# Tuning an antibody Fv against a Ferrimonas polyhydroxyalkanoic acid system protein

The target, a polyhydroxyalkanoic acid system protein from Ferrimonas: MTSIHIQRNHQMGHQGIRDLSERVASELAHRYQIRWRWQGNELRFKRAGASGLLLPETELITVQMKLGLVLMPMAKVIEIEIESQLDALLARQQV

The starting Fv, with heavy (H:) and light (L:) chains each numbered sequentially: VH: EVKLEESGGGLVQPGGSLKLSCAASGFTGGLVYMSWVRQTPDKRLELVAATYYYYDYEYYPDSVKGRFTISRDRAKNTLYLQMSSLKSEDTAMYYCTRIVSSFNELGTYWGQGTLVTVSA VL: DIVMTQSQKFMSTSVGDRVTVTCKASQNIGFEVAWYQQKPGQSPKGLIYSADDRESGVPDRFIGSGSGTDFTLTISNVQSGDLAEYFCQQDLSPNQTFGAGTKLELK

A model of the two together, with the target as the first chain:
Amino acid sequence: MTSIHIQRNHQMGHQGIRDLSERVASELAHRYQIRWRWQGNELRFKRAGASGLLLPETELITVQMKLGLVLMPMAKVIEIEIESQLDALLARQQV
Amino acid sequence: EVKLEESGGGLVQPGGSLKLSCAASGFTGGLVYMSWVRQTPDKRLELVAATYYYYDYEYYPDSVKGRFTISRDRAKNTLYLQMSSLKSEDTAMYYCTRIVSSFNELGTYWGQGTLVTVSA
Amino acid sequence: DIVMTQSQKFMSTSVGDRVTVTCKASQNIGFEVAWYQQKPGQSPKGLIYSADDRESGVPDRFIGSGSGTDFTLTISNVQSGDLAEYFCQQDLSPNQTFGAGTKLELK
Repeated sequence: MTSIHIQRNHQMGHQGIRDLSERVASELAHRYQIRWRWQGNELRFKRAGASGLLLPETELITVQMKLGLVLMPMAKVIEIEIESQLDALLARQQV
Repeated sequence: EVKLEESGGGLVQPGGSLKLSCAASGFTGGLVYMSWVRQTPDKRLELVAATYYYYDYEYYPDSVKGRFTISRDRAKNTLYLQMSSLKSEDTAMYYCTRIVSSFNELGTYWGQGTLVTVSA
Repeated sequence: DIVMTQSQKFMSTSVGDRVTVTCKASQNIGFEVAWYQQKPGQSPKGLIYSADDRESGVPDRFIGSGSGTDFTLTISNVQSGDLAEYFCQQDLSPNQTFGAGTKLELK
């Protein structure tokens, strides 16, 4: 089983980080055909060969993913891409 | 369109060897997982070997590890299964399979199968 | 290894009915389940991947569902062409494993 776990600190507040989570999910959905929805405070997402969640918290955001068989060889590439997207969006929002 | 055609099956005695081939057409880019799956006379399906088109990775279940070897020839678009030390329980229909992933969909492909019979 | 259990070997149905085939995994596999249809004398054919996504060309009366350990394939408005054997399969790891199959028959 291949899984990805990414955490970052932030100072955007709860609504701010929820809004960021939607922007991350929307960008990924547009580029990678990911379906997503909120389930309580978890933004859950899915596509062929991968699934996961974004968990926005007051000072922390967590991304967790499980990769299926076909995407398993791409795990590092996918992790770097998600980290880059998340870091870029966090940097633009934290002044 | 991807088509898969197995060949090389037949009747072989216990302890014998056989090499299966799977010719594929319609190879395109993307992530491609390739495997051999057998269906025994009781209709159960089991994986016997797997690899990736672009990566040197091989998987074998314990039931065949050390006896079966998967390989591929990209220039010929062909997947192989070298079987040795064959046993009666290896009698099955052998399918080559392919799982192809693009950004937004996943497709699975199975050949028609080639029969391997191991009996004295 | 991950064991995939299909507890029903046979299911009887009639054309137009709704039938549900079940599959249980021995551990949490998320959404990494595929479903295959095999008609007599044919090779298996992919129906569902990622628990609930249909492959291209699969009619929308084939509905996959579930996550974690419990998965179902529901066939609504059963057609005579749907009388086949159905296999679930986990694809979380390269060591793919299959359920033993469920054969759908006419009453």

Every structure and outcome here is a model's prediction of the interface, not a laboratory measurement.

## H:Y33→D/H:Y52→P/L:L92→Y

The starting design is our first reference, and unprefixed residues belong to the target. H:Y33 in CDR-H1 and H:Y52 in CDR-H2 both rest against L69. H:Y52 also hydrogen-bonds to L69's backbone and touches P73, while L:L92 in CDR-L3 meets M1.

This candidate is predicted to bind less strongly than the reference, and the model cannot place it reliably. Stripping the aromatic rings from around L69 is a plausible cause, though no mutation is tested alone.

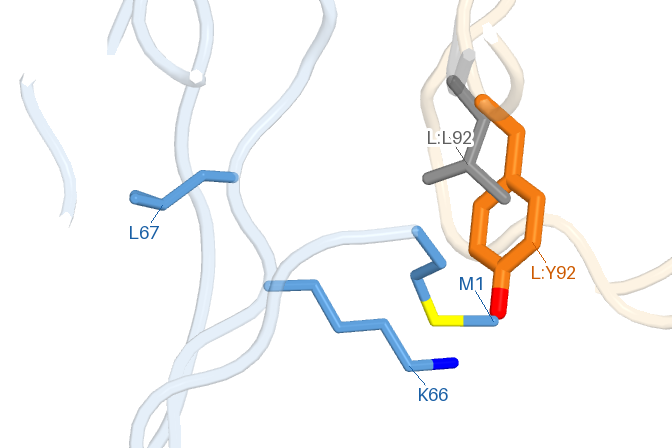
L:L92→Y near M1, K66 and L67, overlaid on the reference pose, with the old side chain gray, the new one orange and target residues blue. Dashes in these pictures mark polar contacts in a single prediction; a bond that most other predictions lack is treated as absent in the text.

## H:I99→A

H:I99 in CDR-H3 lies against V70. For predicted binding, shortening it to alanine is detrimental, and the pose becomes uncertain. Alanine is probably too small to cover that hydrophobic side chain.

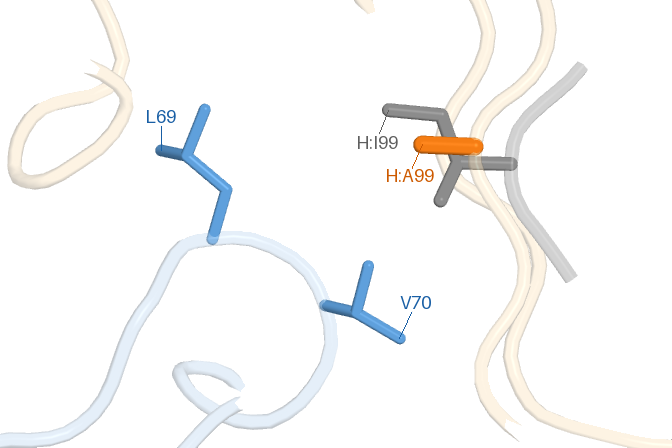
H:I99→A beside L69 and V70.

## H:F103→Y

H:F103 in CDR-H3 touches Y32 and hydrogen-bonds to R47 through its own backbone. Tyrosine renders the binder neither more nor less potent in the prediction. The ring now meets Q33 and the backbone bond survives, suggesting that the exact side chain matters little.

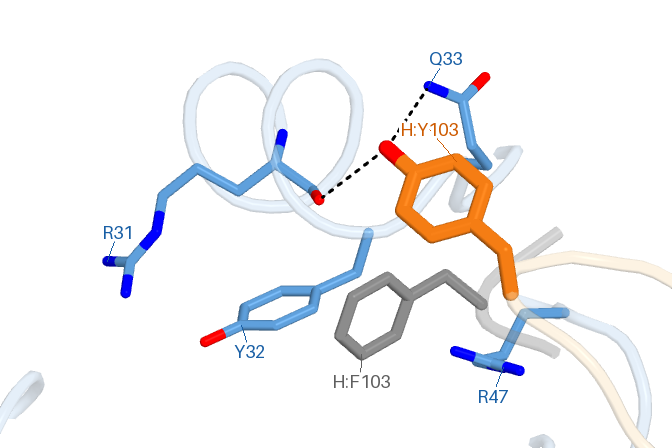
H:F103→Y with R31, Y32, Q33 and R47.

## H:L31→F/H:F103→Y/H:L106→E

The same tyrosine comes with mutations at H:L31 in CDR-H1, which contacts V70 and M74, and H:L106 in CDR-H3, which contacts A48.

Here is the call: predicted binding is down, with no dependable pose. Since the tyrosine is neutral alone, suspicion falls on the bulkier H:F31 or the charge that H:E106 brings to a nonpolar contact.

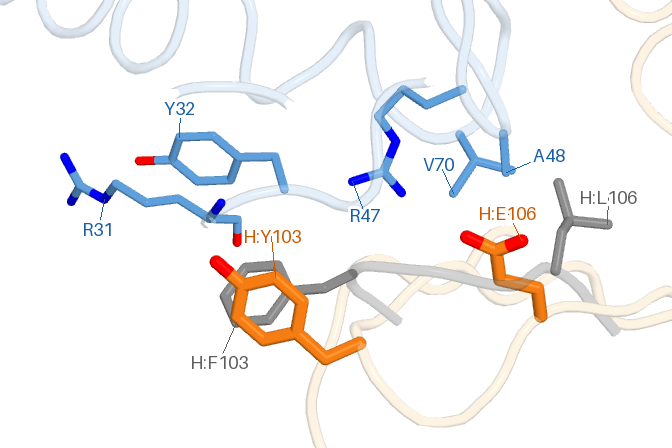
H:F103→Y/H:L106→E overlaid on the reference pose, near R31, Y32, R47, A48 and V70.

## L:F31→G

L:F31 in CDR-L1 leans on K46 and S51. Swap in glycine and the binder is expected to bind much like the reference.

The position loses touch with the target, and the backbone bonds from H:F103 to R47 and L:S50 to K46 disappear. Meanwhile, H:S101 gains hydrogen bonds to R47 and A48, which may compensate.

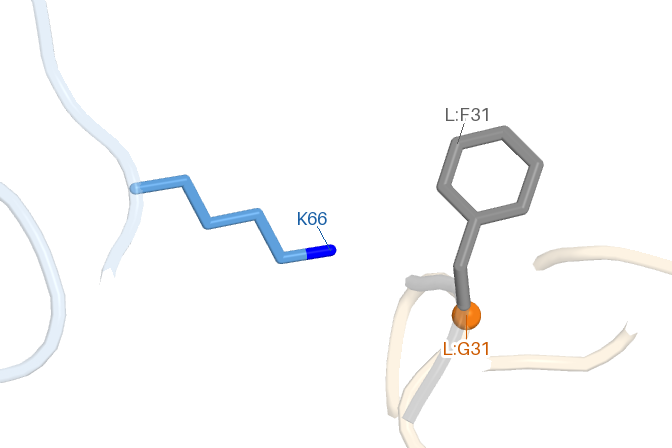
L:F31→G near K66, with the old binder overlaid on the new pose.

## H:S101→L

H:S101 is a small polar CDR-H3 residue sitting against V70. Relative to the reference, leucine makes the modelled interaction much stronger.

H:L101 reaches both V70 and L71, and a larger nonpolar side chain likely suits this greasy loop better than a hydroxyl does. Elsewhere, H:Y57 picks up P73 and H:N104 hydrogen-bonds to A48's backbone. This candidate becomes the reference.

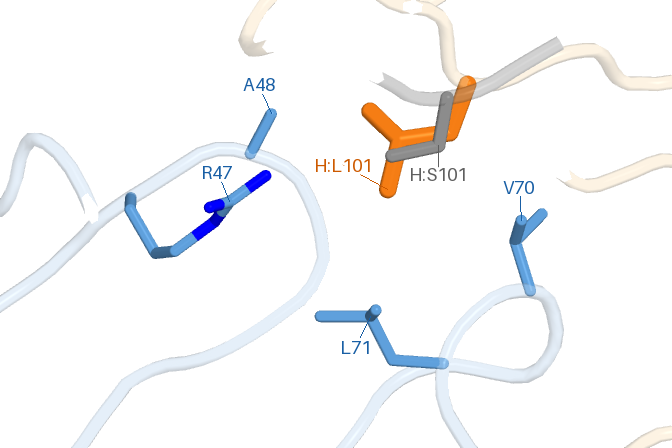
H:S101→L among R47, A48, V70 and L71.

## H:L31→W/H:L101→D/L:I29→V

H:L31 now only grazes V70, L71 and M74, H:L101 covers V70 and L71, and L:I29 makes no lasting contact. The candidate is predicted to bind far less strongly.

H:W31 reaches L71 and M74. H:D101 forms a salt bridge with R47 but gives up L71, and the H:N104 bond to A48 goes. A charge beside V70 probably costs more than the bridge repays, although the other mutations may contribute.

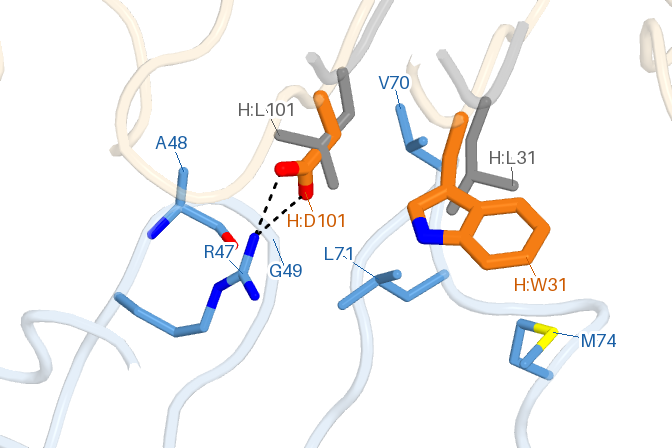
H:L101→D/H:L31→W with R47, A48, G49, V70, L71 and M74.

## H:L31→V/H:Y52→R/L:D91→E

Alongside the lightly engaged H:L31, this changes H:Y52, which spans L69, M72 and P73, and L:D91 in CDR-L3, which touches L69 and shares a backbone-to-backbone hydrogen bond with it. For predicted binding, the combination is severely detrimental.

H:R52 and L:E91 preserve the hydrogen bonds to L69 but no longer nestle against it, and H:V31 loses contact. CDR-H3 also loosens around V70 and L71. Hydrogen bonds apparently cannot replace the nonpolar fit.

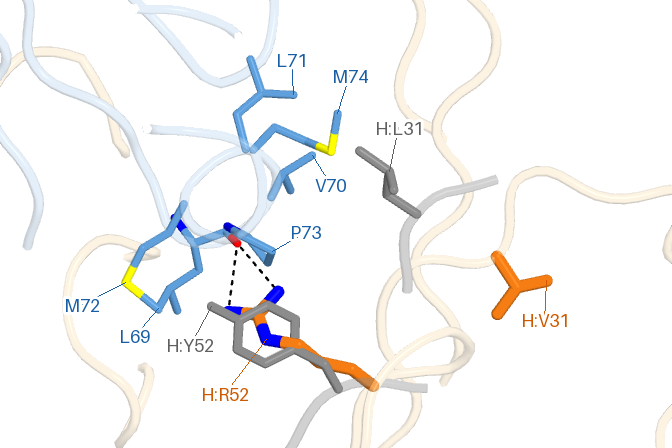
H:Y52→R/H:L31→V along the target stretch from L69 to M74.

## H:Y52→F/H:F103→Y/L:N28→D

H:Y52 bonds to L69's backbone, H:F103 meets Q33 and R47, and L:N28 brushes K66. These mutations leave modelled potency about where it was.

H:F52 loses the hydrogen bond but lies against L69, V70, M72 and P73, so the ring seems more important than its hydroxyl. H:Y103 keeps the R47 bond, and L:D28 stays marginal.

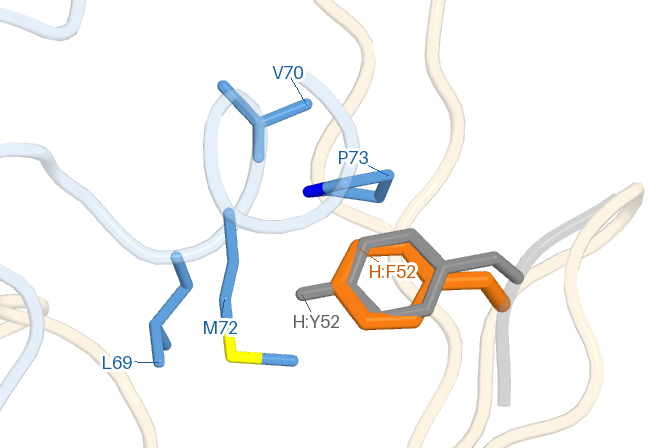
H:Y52→F against L69, V70, M72 and P73.

## H:Y33→I/H:I99→F/L:I29→W

In the reference, H:Y33 touches L69, H:I99 touches L69 and V70, and L:I29 has no stable partner. The call for this candidate: predicted binding is sharply down.

H:I33 contacts L69 and V70, and L:W29 finds M1, but H:F99 and L:D91 lose their side-on contact with L69. All the replacements are hydrophobic, so the trouble may be shape.

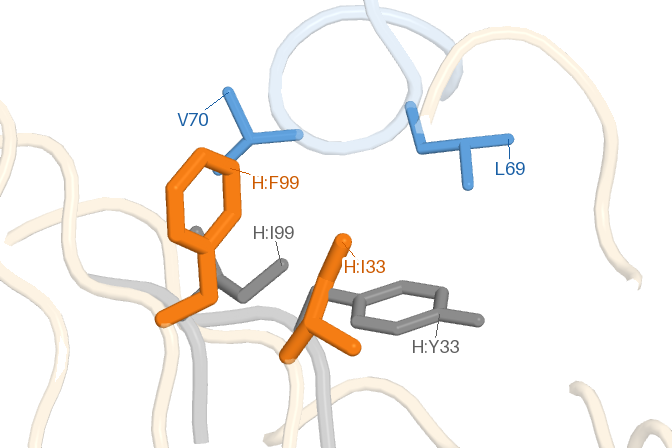
H:Y33→I/H:I99→F around L69 and V70.

## H:L31→F/L:F31→H/L:Y49→W

H:L31 skims the V70 region, L:F31 meets K46 and S51, and the framework residue L:Y49 rests on A48. With these mutations, the design ends up a weaker predicted binder.

H:F31 gains a hold on L71 and M74, L:W49 keeps A48, and L:H31 only brushes K46. Since glycine was tolerated at L:31 earlier, these contacts offer no clear explanation.

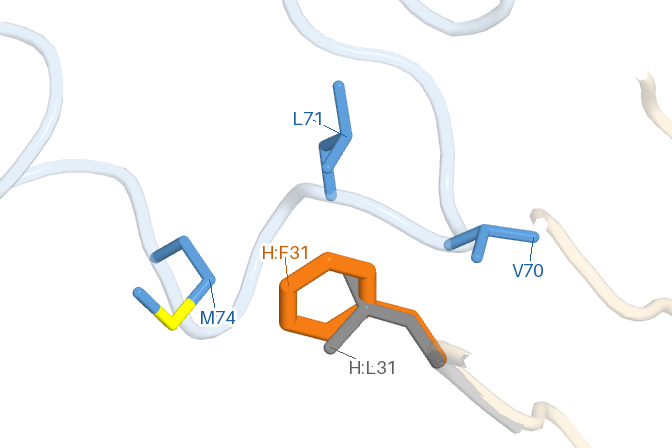
H:L31→F beside V70, L71 and M74.

## H:Y52→H/L:G30→R/L:Y49→F

H:Y52 covers L69, M72 and P73, L:G30 in CDR-L1 just reaches K66, and L:Y49 touches A48. Together, the mutations make the computed interaction far weaker.

L:F49 retains A48, but H:H52 holds only P73, and L:R30 puts a positive charge next to K66. Lost packing and charge repulsion are both plausible causes.

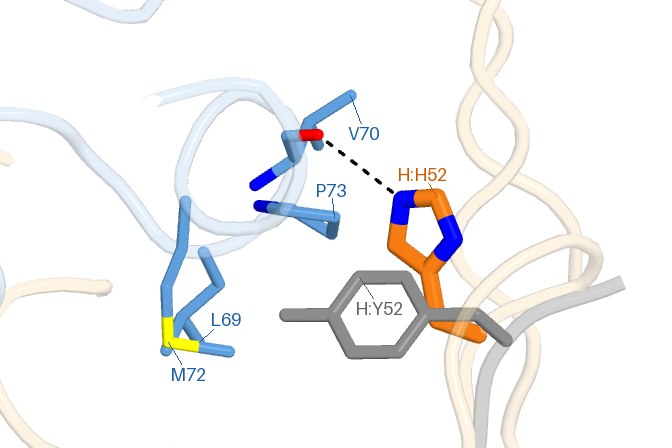
H:Y52→H with L69, V70, M72 and P73.

## H:Y33→M/H:F103→G/L:D91→R

H:Y33 and L:D91 both contact L69, while H:F103 meets Q33 and R47. The candidate is predicted to bind about as strongly as the reference, which stays in place.

H:M33 still touches L69, and L:R91 keeps the backbone bond despite the reversed charge. H:G103 disengages, but H:L101's backbone takes over the bond to R47, perhaps offsetting the loss.

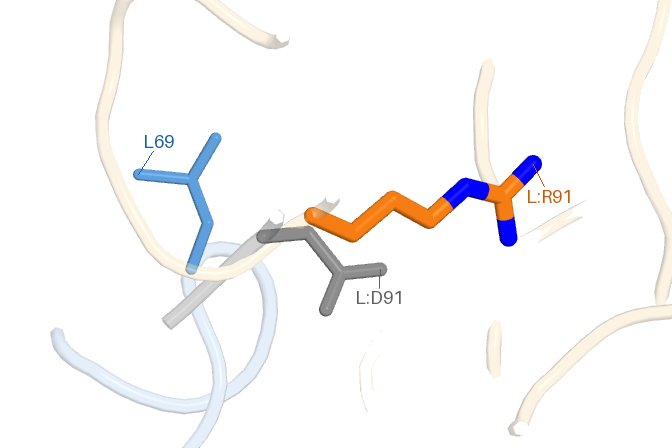
L:D91→R next to L69.

## H:F103→Y/L:I29→D/L:E32→Y

The tyrosine at H:103, by Q33 and R47, returns with CDR-L1 mutations at the unengaged L:I29 and at L:E32, which touches G68. For predicted binding, the set is detrimental.

Yet L:Y32 spreads across G49, A50 and K66 through G68, hydrogen-bonding to S51 and K66. L:D29 contacts no target residue, but a charge there might unsettle its own loop. A richer interface need not be a better one.

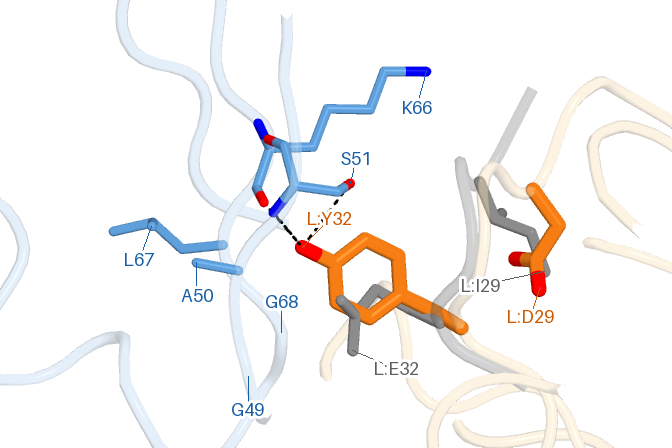
L:E32→Y/L:I29→D near G49, A50, S51, K66, L67 and G68.

## H:Y55→F/H:E58→I/L:D91→R

In CDR-H2, H:Y55 sits on P73 and H:E58 has no lasting target contact, while L:D91 holds L69. The mutations render the binder more potent in the prediction.

H:F55 extends to M74, L:R91 keeps both packing and backbone bond at L69, and H:I58 stays out of contact. A less polar ring may suit P73 and M74, but no mutation can be credited individually. All three enter the new reference.

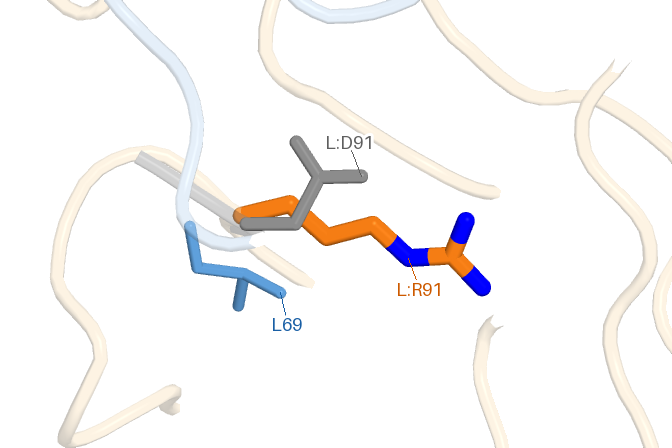
L:D91→R beside L69.

## H:L31→I

H:L31 remains on the fringe of V70, L71 and M74. The call for isoleucine: predicted binding is flat. H:I31 settles against V70, seemingly an even trade between similar side chains, and the reference keeps leucine.

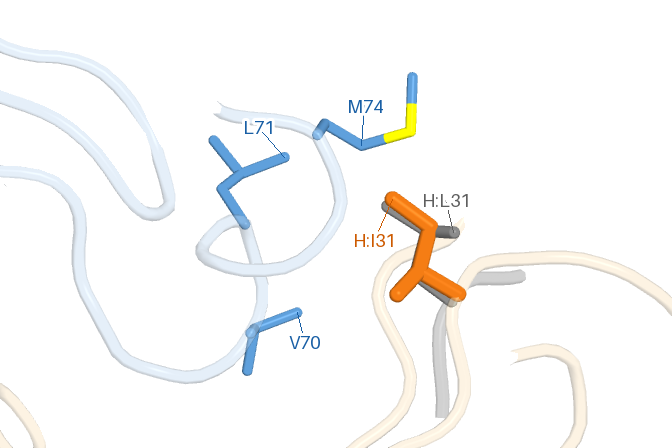
H:L31→I near V70, L71 and M74.

## H:F103→G/H:L106→I/L:G30→A

H:F103 now offers only its backbone bond to R47. H:L106 grazes A48 and V70, and L:G30 grazes S51 and K66. Swap in these mutations and the design ends up a stronger predicted binder.

H:G103 keeps the bond, H:I106 sits more firmly on A48, and L:A30 remains peripheral. H:L31 also engages M74. Snugger packing may explain the gain, though the mutations are not separated. This candidate becomes the reference.

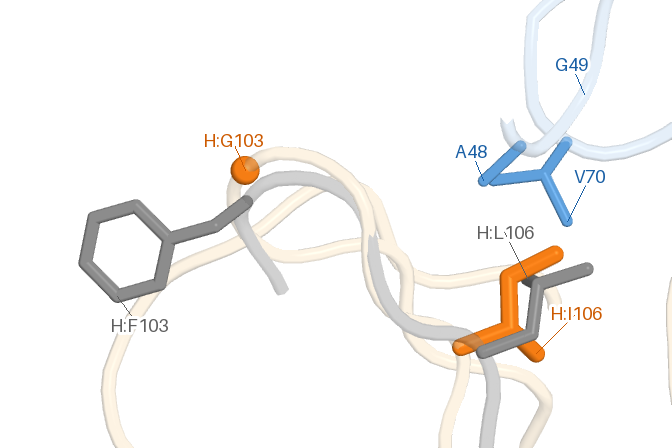
H:F103→G/H:L106→I with A48, G49 and V70.

## The final design

The best design carries H:Y55→F/H:E58→I/H:S101→L/H:F103→G/H:L106→I/L:G30→A/L:D91→R. It is predicted to bind far better than the start, with a confidently modelled interface.

Its sequence: VH: EVKLEESGGGLVQPGGSLKLSCAASGFTGGLVYMSWVRQTPDKRLELVAATYYYFDYIYYPDSVKGRFTISRDRAKNTLYLQMSSLKSEDTAMYYCTRIVLSGNEIGTYWGQGTLVTVSA VL: DIVMTQSQKFMSTSVGDRVTVTCKASQNIAFEVAWYQQKPGQSPKGLIYSADDRESGVPDRFIGSGSGTDFTLTISNVQSGDLAEYFCQQRLSPNQTFGAGTKLELK

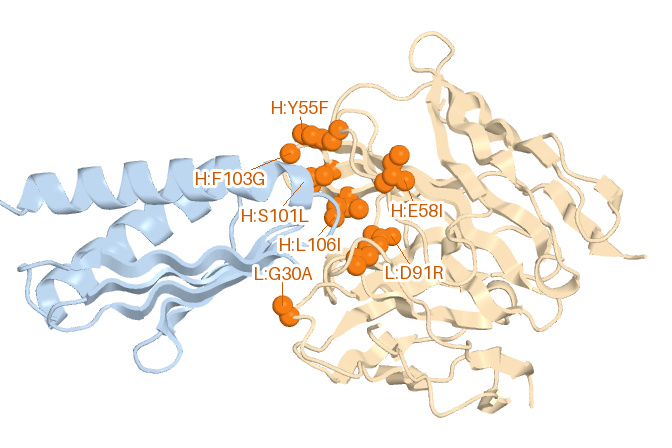
The final complex, with the target pale blue, the binder pale orange and side chains that differ from the start as orange spheres.

## What this target wants

Above all, the predictions favor well-fitted nonpolar cover for the target's L69 to M74 stretch. Leucine at H:101, against V70 and L71, is the clearest gain. Around it, they favor isoleucine at H:99, tyrosine or phenylalanine at H:52, phenylalanine at H:55, and tyrosine or methionine at H:33. Medium aliphatic side chains suit H:31 and H:106.

Polar contacts complete the modelled interface. L:D52 and L:D53 form salt bridges with R35 and K46, though neither is tested by mutation. L:91 and H:103 hydrogen-bond to L69 and R47 through their backbones and accept quite different side chains.

The predictions argue against shrinking H:99 to alanine. More tentatively, since these mutations come in groups, they disfavor acids at H:33, H:101 and H:106, large rings at H:31 and H:99, losing the six-membered ring at H:52, and positive charge at L:30 beside K66.